# Fitting a nanobody to a bacterial ferredoxin

How can a binder cover exposed hydrophobic side chains while satisfying the backbone groups and charges between them? This site on the ferredoxin subunit of the bacterial benzene 1,2-dioxygenase system poses that problem, with loops that mix leucine, valine and proline with histidine and arginine.

Target sequence: MAERWIAVASPRDIPPGTARVVQAGGRSLAVCNVDGQFFAVQNLCTHDGGPLGEGVLFGYAIECPRHGARFDVRTGAVLALPAVRPIQTFKTRIQGDKIEVALPD

Starting nanobody (VHH): EVQLVESGGGVVQPGGSLRLSCAASGFTFRNSIMAWYRQAAGIERELIASITDDGETYYVDSVKGRFTISRDNSENTMYLQMNSLRAEDTGLYYCAVSDPRNPRKIYWGQGTLVTVSS

Predicted starting complex, target first:
Amino acid sequence: MAERWIAVASPRDIPPGTARVVQAGGRSLAVCNVDGQFFAVQNLCTHDGGPLGEGVLFGYAIECPRHGARFDVRTGAVLALPAVRPIQTFKTRIQGDKIEVALPD
Amino acid sequence: EVQLVESGGGVVQPGGSLRLSCAASGFTFRNSIMAWYRQAAGIERELIASITDDGETYYVDSVKGRFTISRDNSENTMYLQMNSLRAEDTGLYYCAVSDPRNPRKIYWGQGTLVTVSS
């Protein structure tokens, strides 16, 4: 499947140690800044659908605000119960002054 | 009160097998999501395998194909079958549970030590 790159934010808009919810390609995503590196994941906790991008970022771990499930933003892997299923991740790049996310067509 | 008691840890040679058990009480076992975590010296606990109330399982890549998590609701016991053990599997193995009535609260066992050495 072809991928398309969509600009979602400027690096300045997402301080280190934080995540921001963005809308791209009909999807709600969380864009996370870990020490100047950007990671994009689905904005939906696999435990109960909680708004993952509104959670707290601890290093590479994002914690859902509902029940505390944690996920690795680099891989989507579950780091803590009660979630069991991984989350989807998306490639990111910096193009000019924009963060771009690769989405499937 | 919730109690989780791990057993089955020990010393094995590389390539060996162990079966860990987690005997559980104090909650509705069949409705719970459960997991095994492991902790190597100097490292944070890592979730390595998990199982839902209806038996769906997930594994981290480092153990996939070698470890099998399972549960027996009639015995209130969760298991971890560990095959093809490697030195990097050495650590304390913890049983953990999330009770659906309070999913944010994770209950932990005391851990059982697995040592893989020649």

All structures and binding effects here are computed, not measured. Numbering is sequential along each chain. Every substitution is made in the binder, on the best design so far, called the template.

## CDR3 and CDR2 against the target loops

Q: What does phenylalanine in place of Ile106 do in CDR3?

A: Predicted affinity decreases. Isoleucine rests on target Leu81, and the ring also reaches target Ala80 and Pro82. Touching more residues need not mean fitting better.

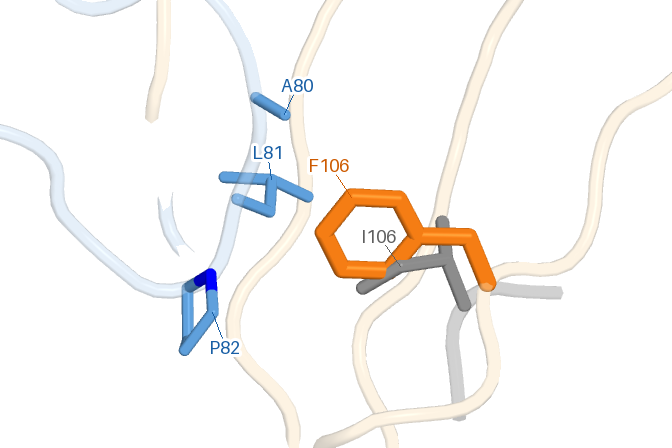
Phenylalanine (new, orange) in place of Ile106 (old, gray), with target Ala80, Leu81 and Pro82 (blue). Each close-up shows one of several predicted models, with close polar atoms joined by dashes; the text goes by what most predictions agree on, which may be fewer bonds.

Q: What about arginine in place of Val97 and glycine in place of Arg104, both in CDR3?

A: The predicted effect is negative. Position 97 only grazes target Leu81 either way. Glycine loses Arg104's hydrogen bond to the target Pro65 backbone and most contact with target His67, a plausible but unisolated cause.

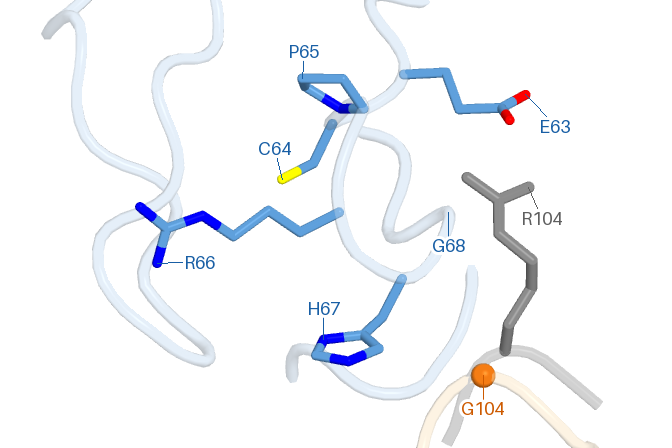
Glycine in place of Arg104, with target Pro65 and His67.

Q: How does CDR2 respond to isoleucine in place of Ser50?

A: The variant is predicted to bind worse. Isoleucine keeps serine's contact with target Val84 and adds target Val78, but binder Leu47 leaves target Ala80 and Leu81. The bulk may displace its neighbors.

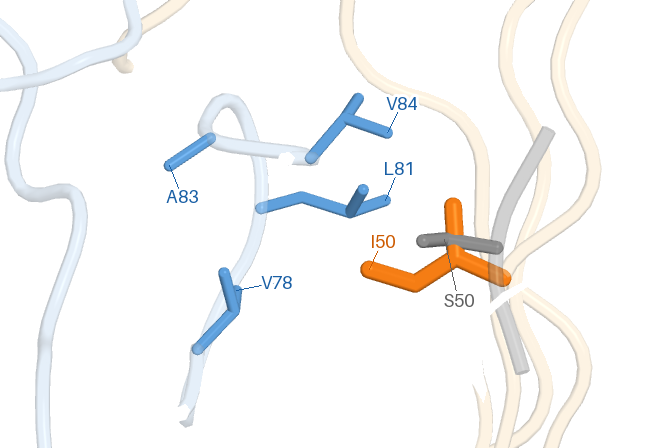
Isoleucine in place of Ser50, with target Val78 and Val84.

Q: And the more flexible methionine in place of Ser50?

A: Predicted affinity decreases again. Methionine spans target Val78, Leu81 and Val84, while binder Leu47 loses target Leu81. Both variants suggest that a small or polar residue suits this position.

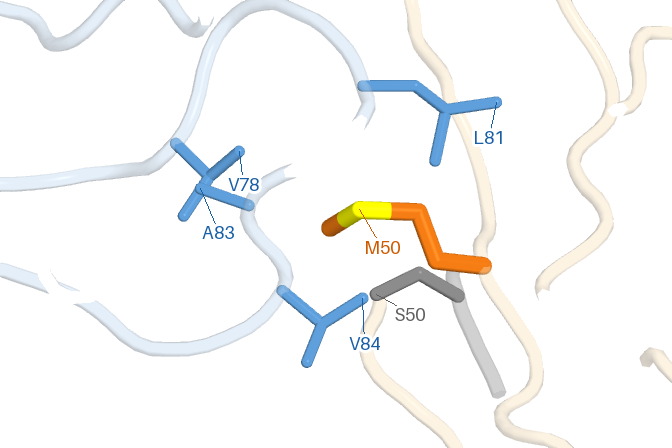
Methionine in place of Ser50, with target Val78, Leu81 and Val84.

Q: What does glutamine in place of Ile106 do?

A: Predicted affinity increases, and this variant becomes the template. Glutamine still lies against target Leu81 and also hydrogen-bonds to its backbone, while the binder's framework Tyr37 moves its bond from there to the target Leu79 backbone. Satisfying both backbone sites may explain the gain.

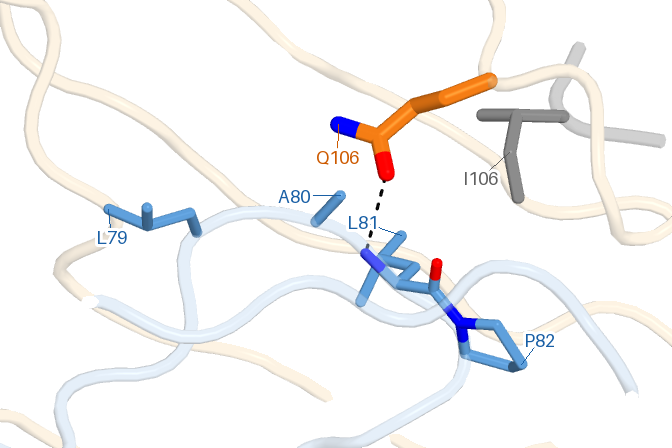
Glutamine in place of Ile106, with target Leu79 and Leu81.

Q: What follows from threonine in place of Tyr58 (CDR2) and alanine in place of Ser98 (CDR3)?

A: The predicted effect is strongly negative. Threonine gains a backbone hydrogen bond to target Val84 but loses tyrosine's contact with target Pro86. Alanine stays on target Leu81 and Pro82, without serine's hydroxyl. Either substitution could be responsible.

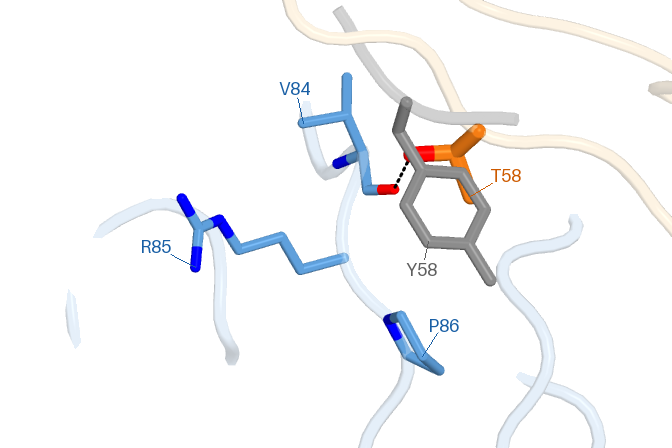
Threonine in place of Tyr58, with target Val84 and Pro86.

## Around target His67 and Arg85

Q: What happens with isoleucine in place of Arg104?

A: Predicted affinity decreases sharply. In this template, arginine forms a salt bridge with target Glu63 and a hydrogen bond to the target Pro65 backbone. Isoleucine still touches target His67 but can make neither bond, suggesting that the polar tip matters.

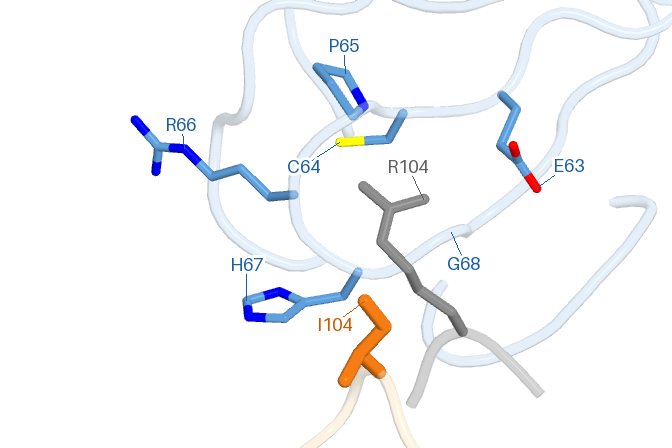
Isoleucine in place of Arg104, with target Glu63, Pro65 and His67.

Q: And phenylalanine in place of Tyr58, with glutamate in place of Arg104?

A: This variant is predicted to bind far worse. Phenylalanine trades target Pro86 for Arg85. Glutamate loses arginine's polar bonds and may repel target Glu63, though the two effects cannot be separated.

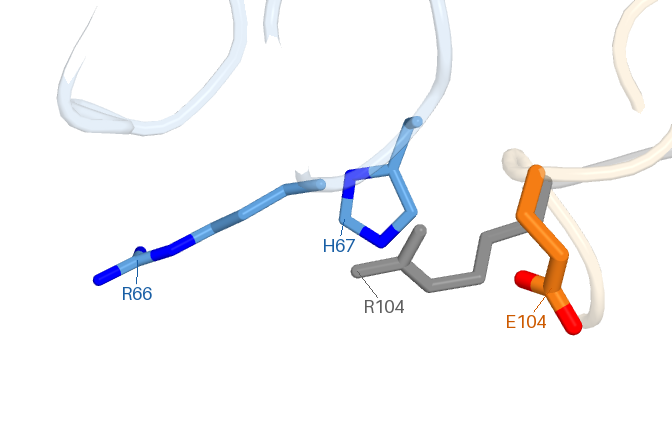
Glutamate in place of Arg104, with target Arg66 and His67 and the old binder overlaid on the new pose.

Q: How does CDR3 respond to leucine in place of Ser98 and glutamine in place of Pro103?

A: The predicted effect is strongly negative. The original residues meet target Leu81, Pro82 and His67, but the variant cannot be placed reliably. Added bulk or the loss of proline's rigidity may disturb the loop.

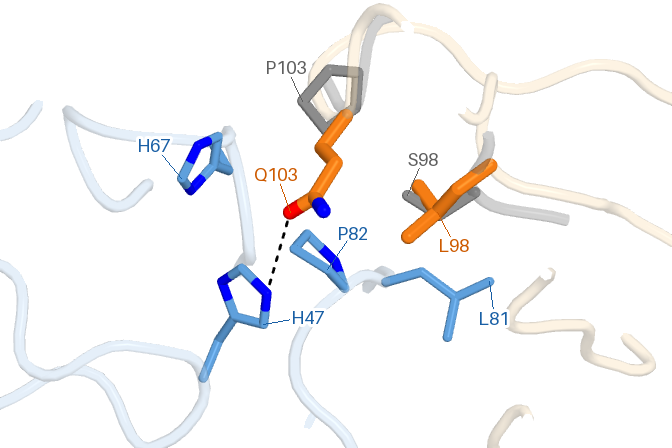
Leucine in place of Ser98 and glutamine in place of Pro103, with target His47, His67, Leu81 and Pro82.

Q: What does aspartate in place of Glu56 do in CDR2?

A: Predicted affinity is essentially unchanged, and the template stays. The shorter acid gives up the salt bridge and only brushes target Arg85, so that bridge probably contributes little.

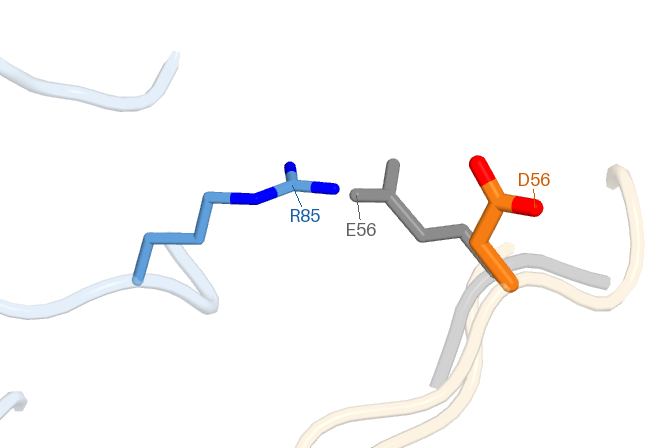
Aspartate in place of Glu56, with target Arg85.

Q: What about leucine in place of Tyr58 and histidine in place of Arg104?

A: The variant is predicted to bind far worse, and no dependable complex emerges. It removes both the ring on target Pro86 and the long cation reaching target Glu63, so blame cannot be divided.

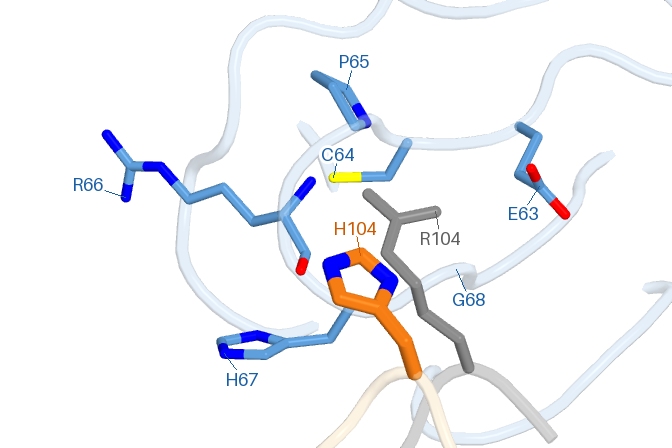
Histidine in place of Arg104, with target Glu63 and His67.

## Along the target loop from Leu81 to Pro86

Q: How does CDR1 respond to phenylalanine in place of Ile33?

A: Predicted affinity decreases. Contact shifts from target Pro82 to Val84 and Arg85, while binder Thr52 loses target Val84 and binder Ser98 loses target Leu81. The ring may crowd this stretch.

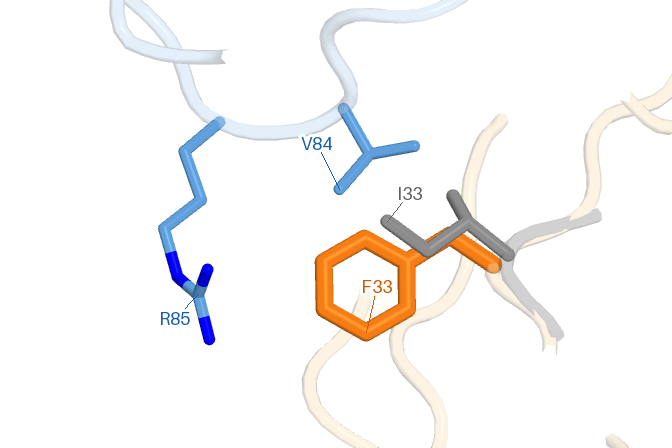
Phenylalanine in place of Ile33, with target Val84 and Arg85 and the old binder overlaid on the new pose.

Q: What follows from aspartate in place of Ile33 and isoleucine in place of Gln106?

A: The predicted effect is positive, and both substitutions enter the template. Position 33 moves from target Pro82 to Val84, while position 106 stays on target Leu81 without its hydrogen bond. Aspartate might complement nearby target Arg85, but no salt bridge between them appears, and the contacts leave the gain unexplained.

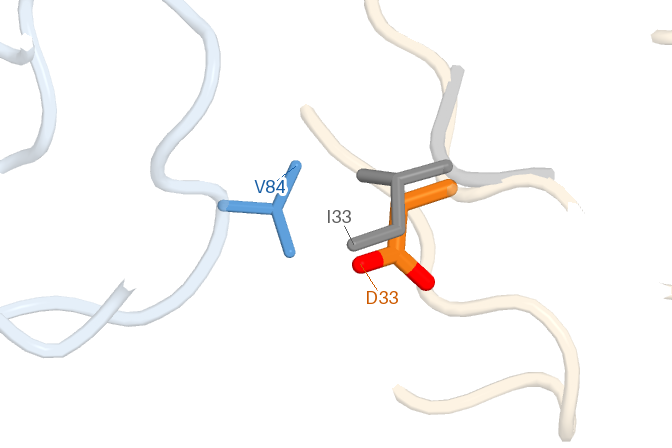
Aspartate in place of Ile33, with target Val84 and the old binder overlaid on the new pose.

Q: What about tyrosine in place of Asp33, with leucine in place of Thr52 in CDR2?

A: Predicted affinity decreases greatly. Tyrosine remains on target Val84, and leucine touches that valine as well as threonine's partner, target Arg85. Lost charge or combined bulk could be the cause.

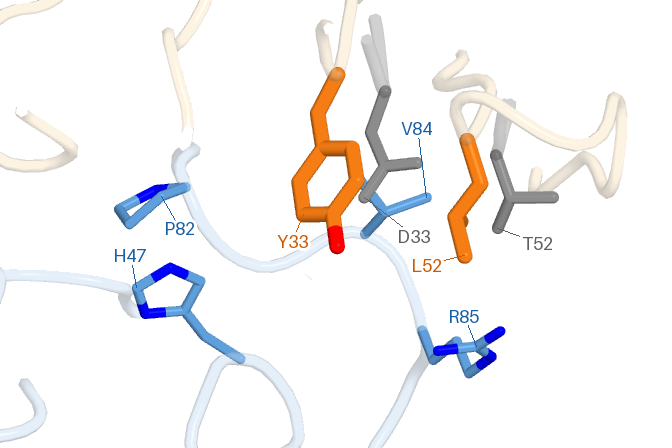
Tyrosine in place of Asp33 and leucine in place of Thr52, with target Val84 and Arg85.

Q: How does CDR2 respond to phenylalanine in place of Ser50 and asparagine in place of Asp54?

A: The predicted effect is strongly negative, and the binder's placement becomes uncertain. In the template, Ser50 hydrogen-bonds to the target Val84 backbone, which a phenyl ring cannot do. Binder Asp54 only skims target Arg85, though its charge might also matter.

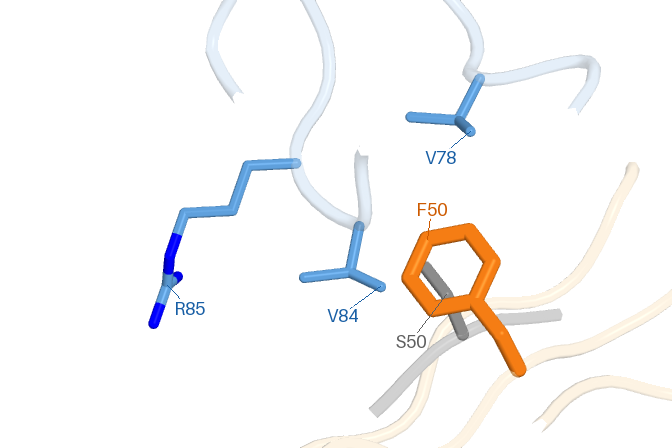
Phenylalanine in place of Ser50, with target Val78, Val84 and Arg85.

Q: What does methionine in place of Ser98 do?

A: The variant is predicted to bind worse. Methionine retains target Pro82 and adds target His47, so the contacts do not explain the decline. Space may be tight.

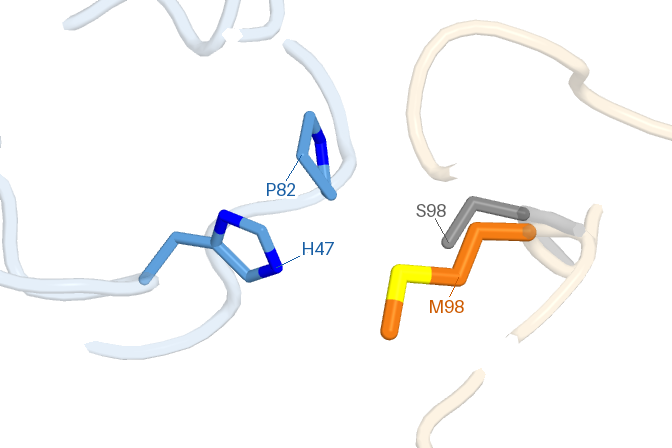
Methionine in place of Ser98, with target His47 and Pro82.

Q: With Asp33 in the binder, what does glutamine in place of Ile106 do?

A: The predicted effect is about neutral, so isoleucine stays. Both residues contact target Leu81, but this time glutamine makes no backbone hydrogen bond. Its value apparently depends on the surrounding interface.

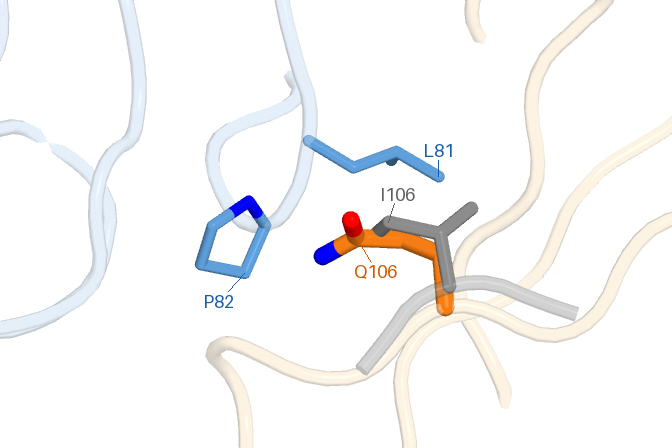
Glutamine in place of Ile106, with target Leu81 and Pro82.

Q: What follows from isoleucine in place of Ser50 and aspartate in place of Tyr58?

A: Predicted affinity decreases steeply. Isoleucine reaches target Val78 but forfeits the hydrogen bond to target Val84. Aspartate finds no lasting partner where tyrosine covers target Arg85 and Pro86. Both losses may contribute.

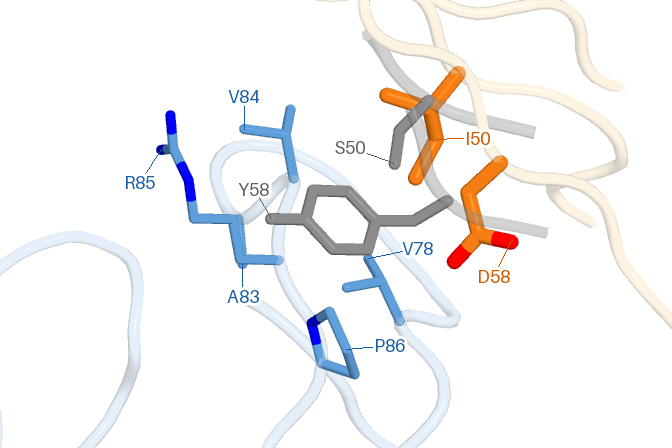
Isoleucine in place of Ser50 and aspartate in place of Tyr58, with target Val78, Val84, Arg85 and Pro86.

Q: What about threonine in place of Asp33, with arginine in place of Ala96 in CDR3?

A: This variant is predicted to bind far worse and yields no trustworthy structure. It removes the acid beside target Val84 and puts a long cation where alanine grazes target Leu81. Neither substitution is tested alone.

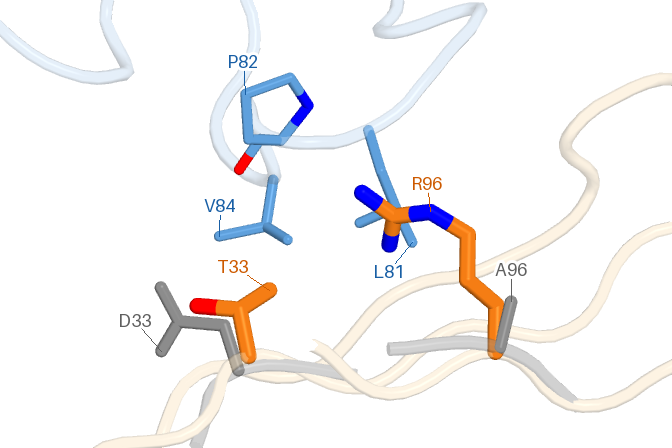
Threonine in place of Asp33 and arginine in place of Ala96, overlaid on the earlier pose with target Leu81, Pro82 and Val84.

## The whole interface

The best design overall: EVQLVESGGGVVQPGGSLRLSCAASGFTFRNSDMAWYRQAAGIERELIASITDDGETYYVDSVKGRFTISRDNSENTMYLQMNSLRAEDTGLYYCAVSDPRNPRKIYWGQGTLVTVSS

It is predicted to bind far better than the start, with a confidently modelled interface. Because position 106 returns to isoleucine, aspartate in place of Ile33 is the only difference and accounts for the predicted gain.

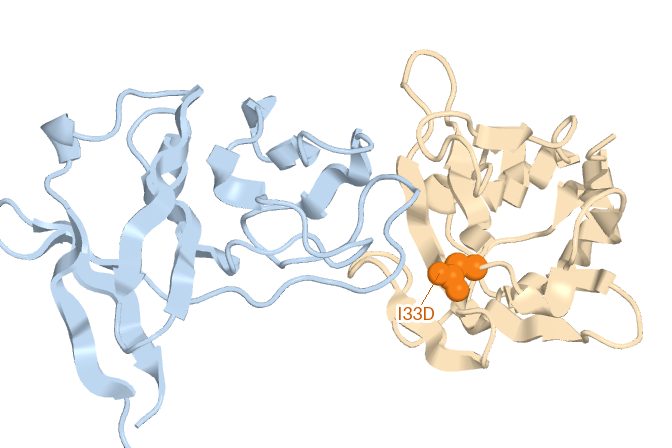
The final complex, with the target pale blue, the binder pale orange and aspartate in place of Ile33 as orange spheres.

The predictions favor a binder that covers target Leu81 with Ala35, Tyr37, Leu47 and either isoleucine or glutamine at 106. Along target Val84 to Pro86, they favor the binder's acidic Asp33, its small hydrogen-bonding Ser50 and probably its aromatic Tyr58, which is only ever changed alongside another residue. Either acid seems acceptable at binder position 56. In CDR3, they favor a compact Ser98 and a long, positive Arg104 that bonds to target backbone, with binder Pro103 lying against the target histidines.

The changes to avoid are removing that arginine and adding hydrophobic bulk at binder positions 33, 50, 98 or 106, where larger side chains touch more of the target yet lower predicted affinity.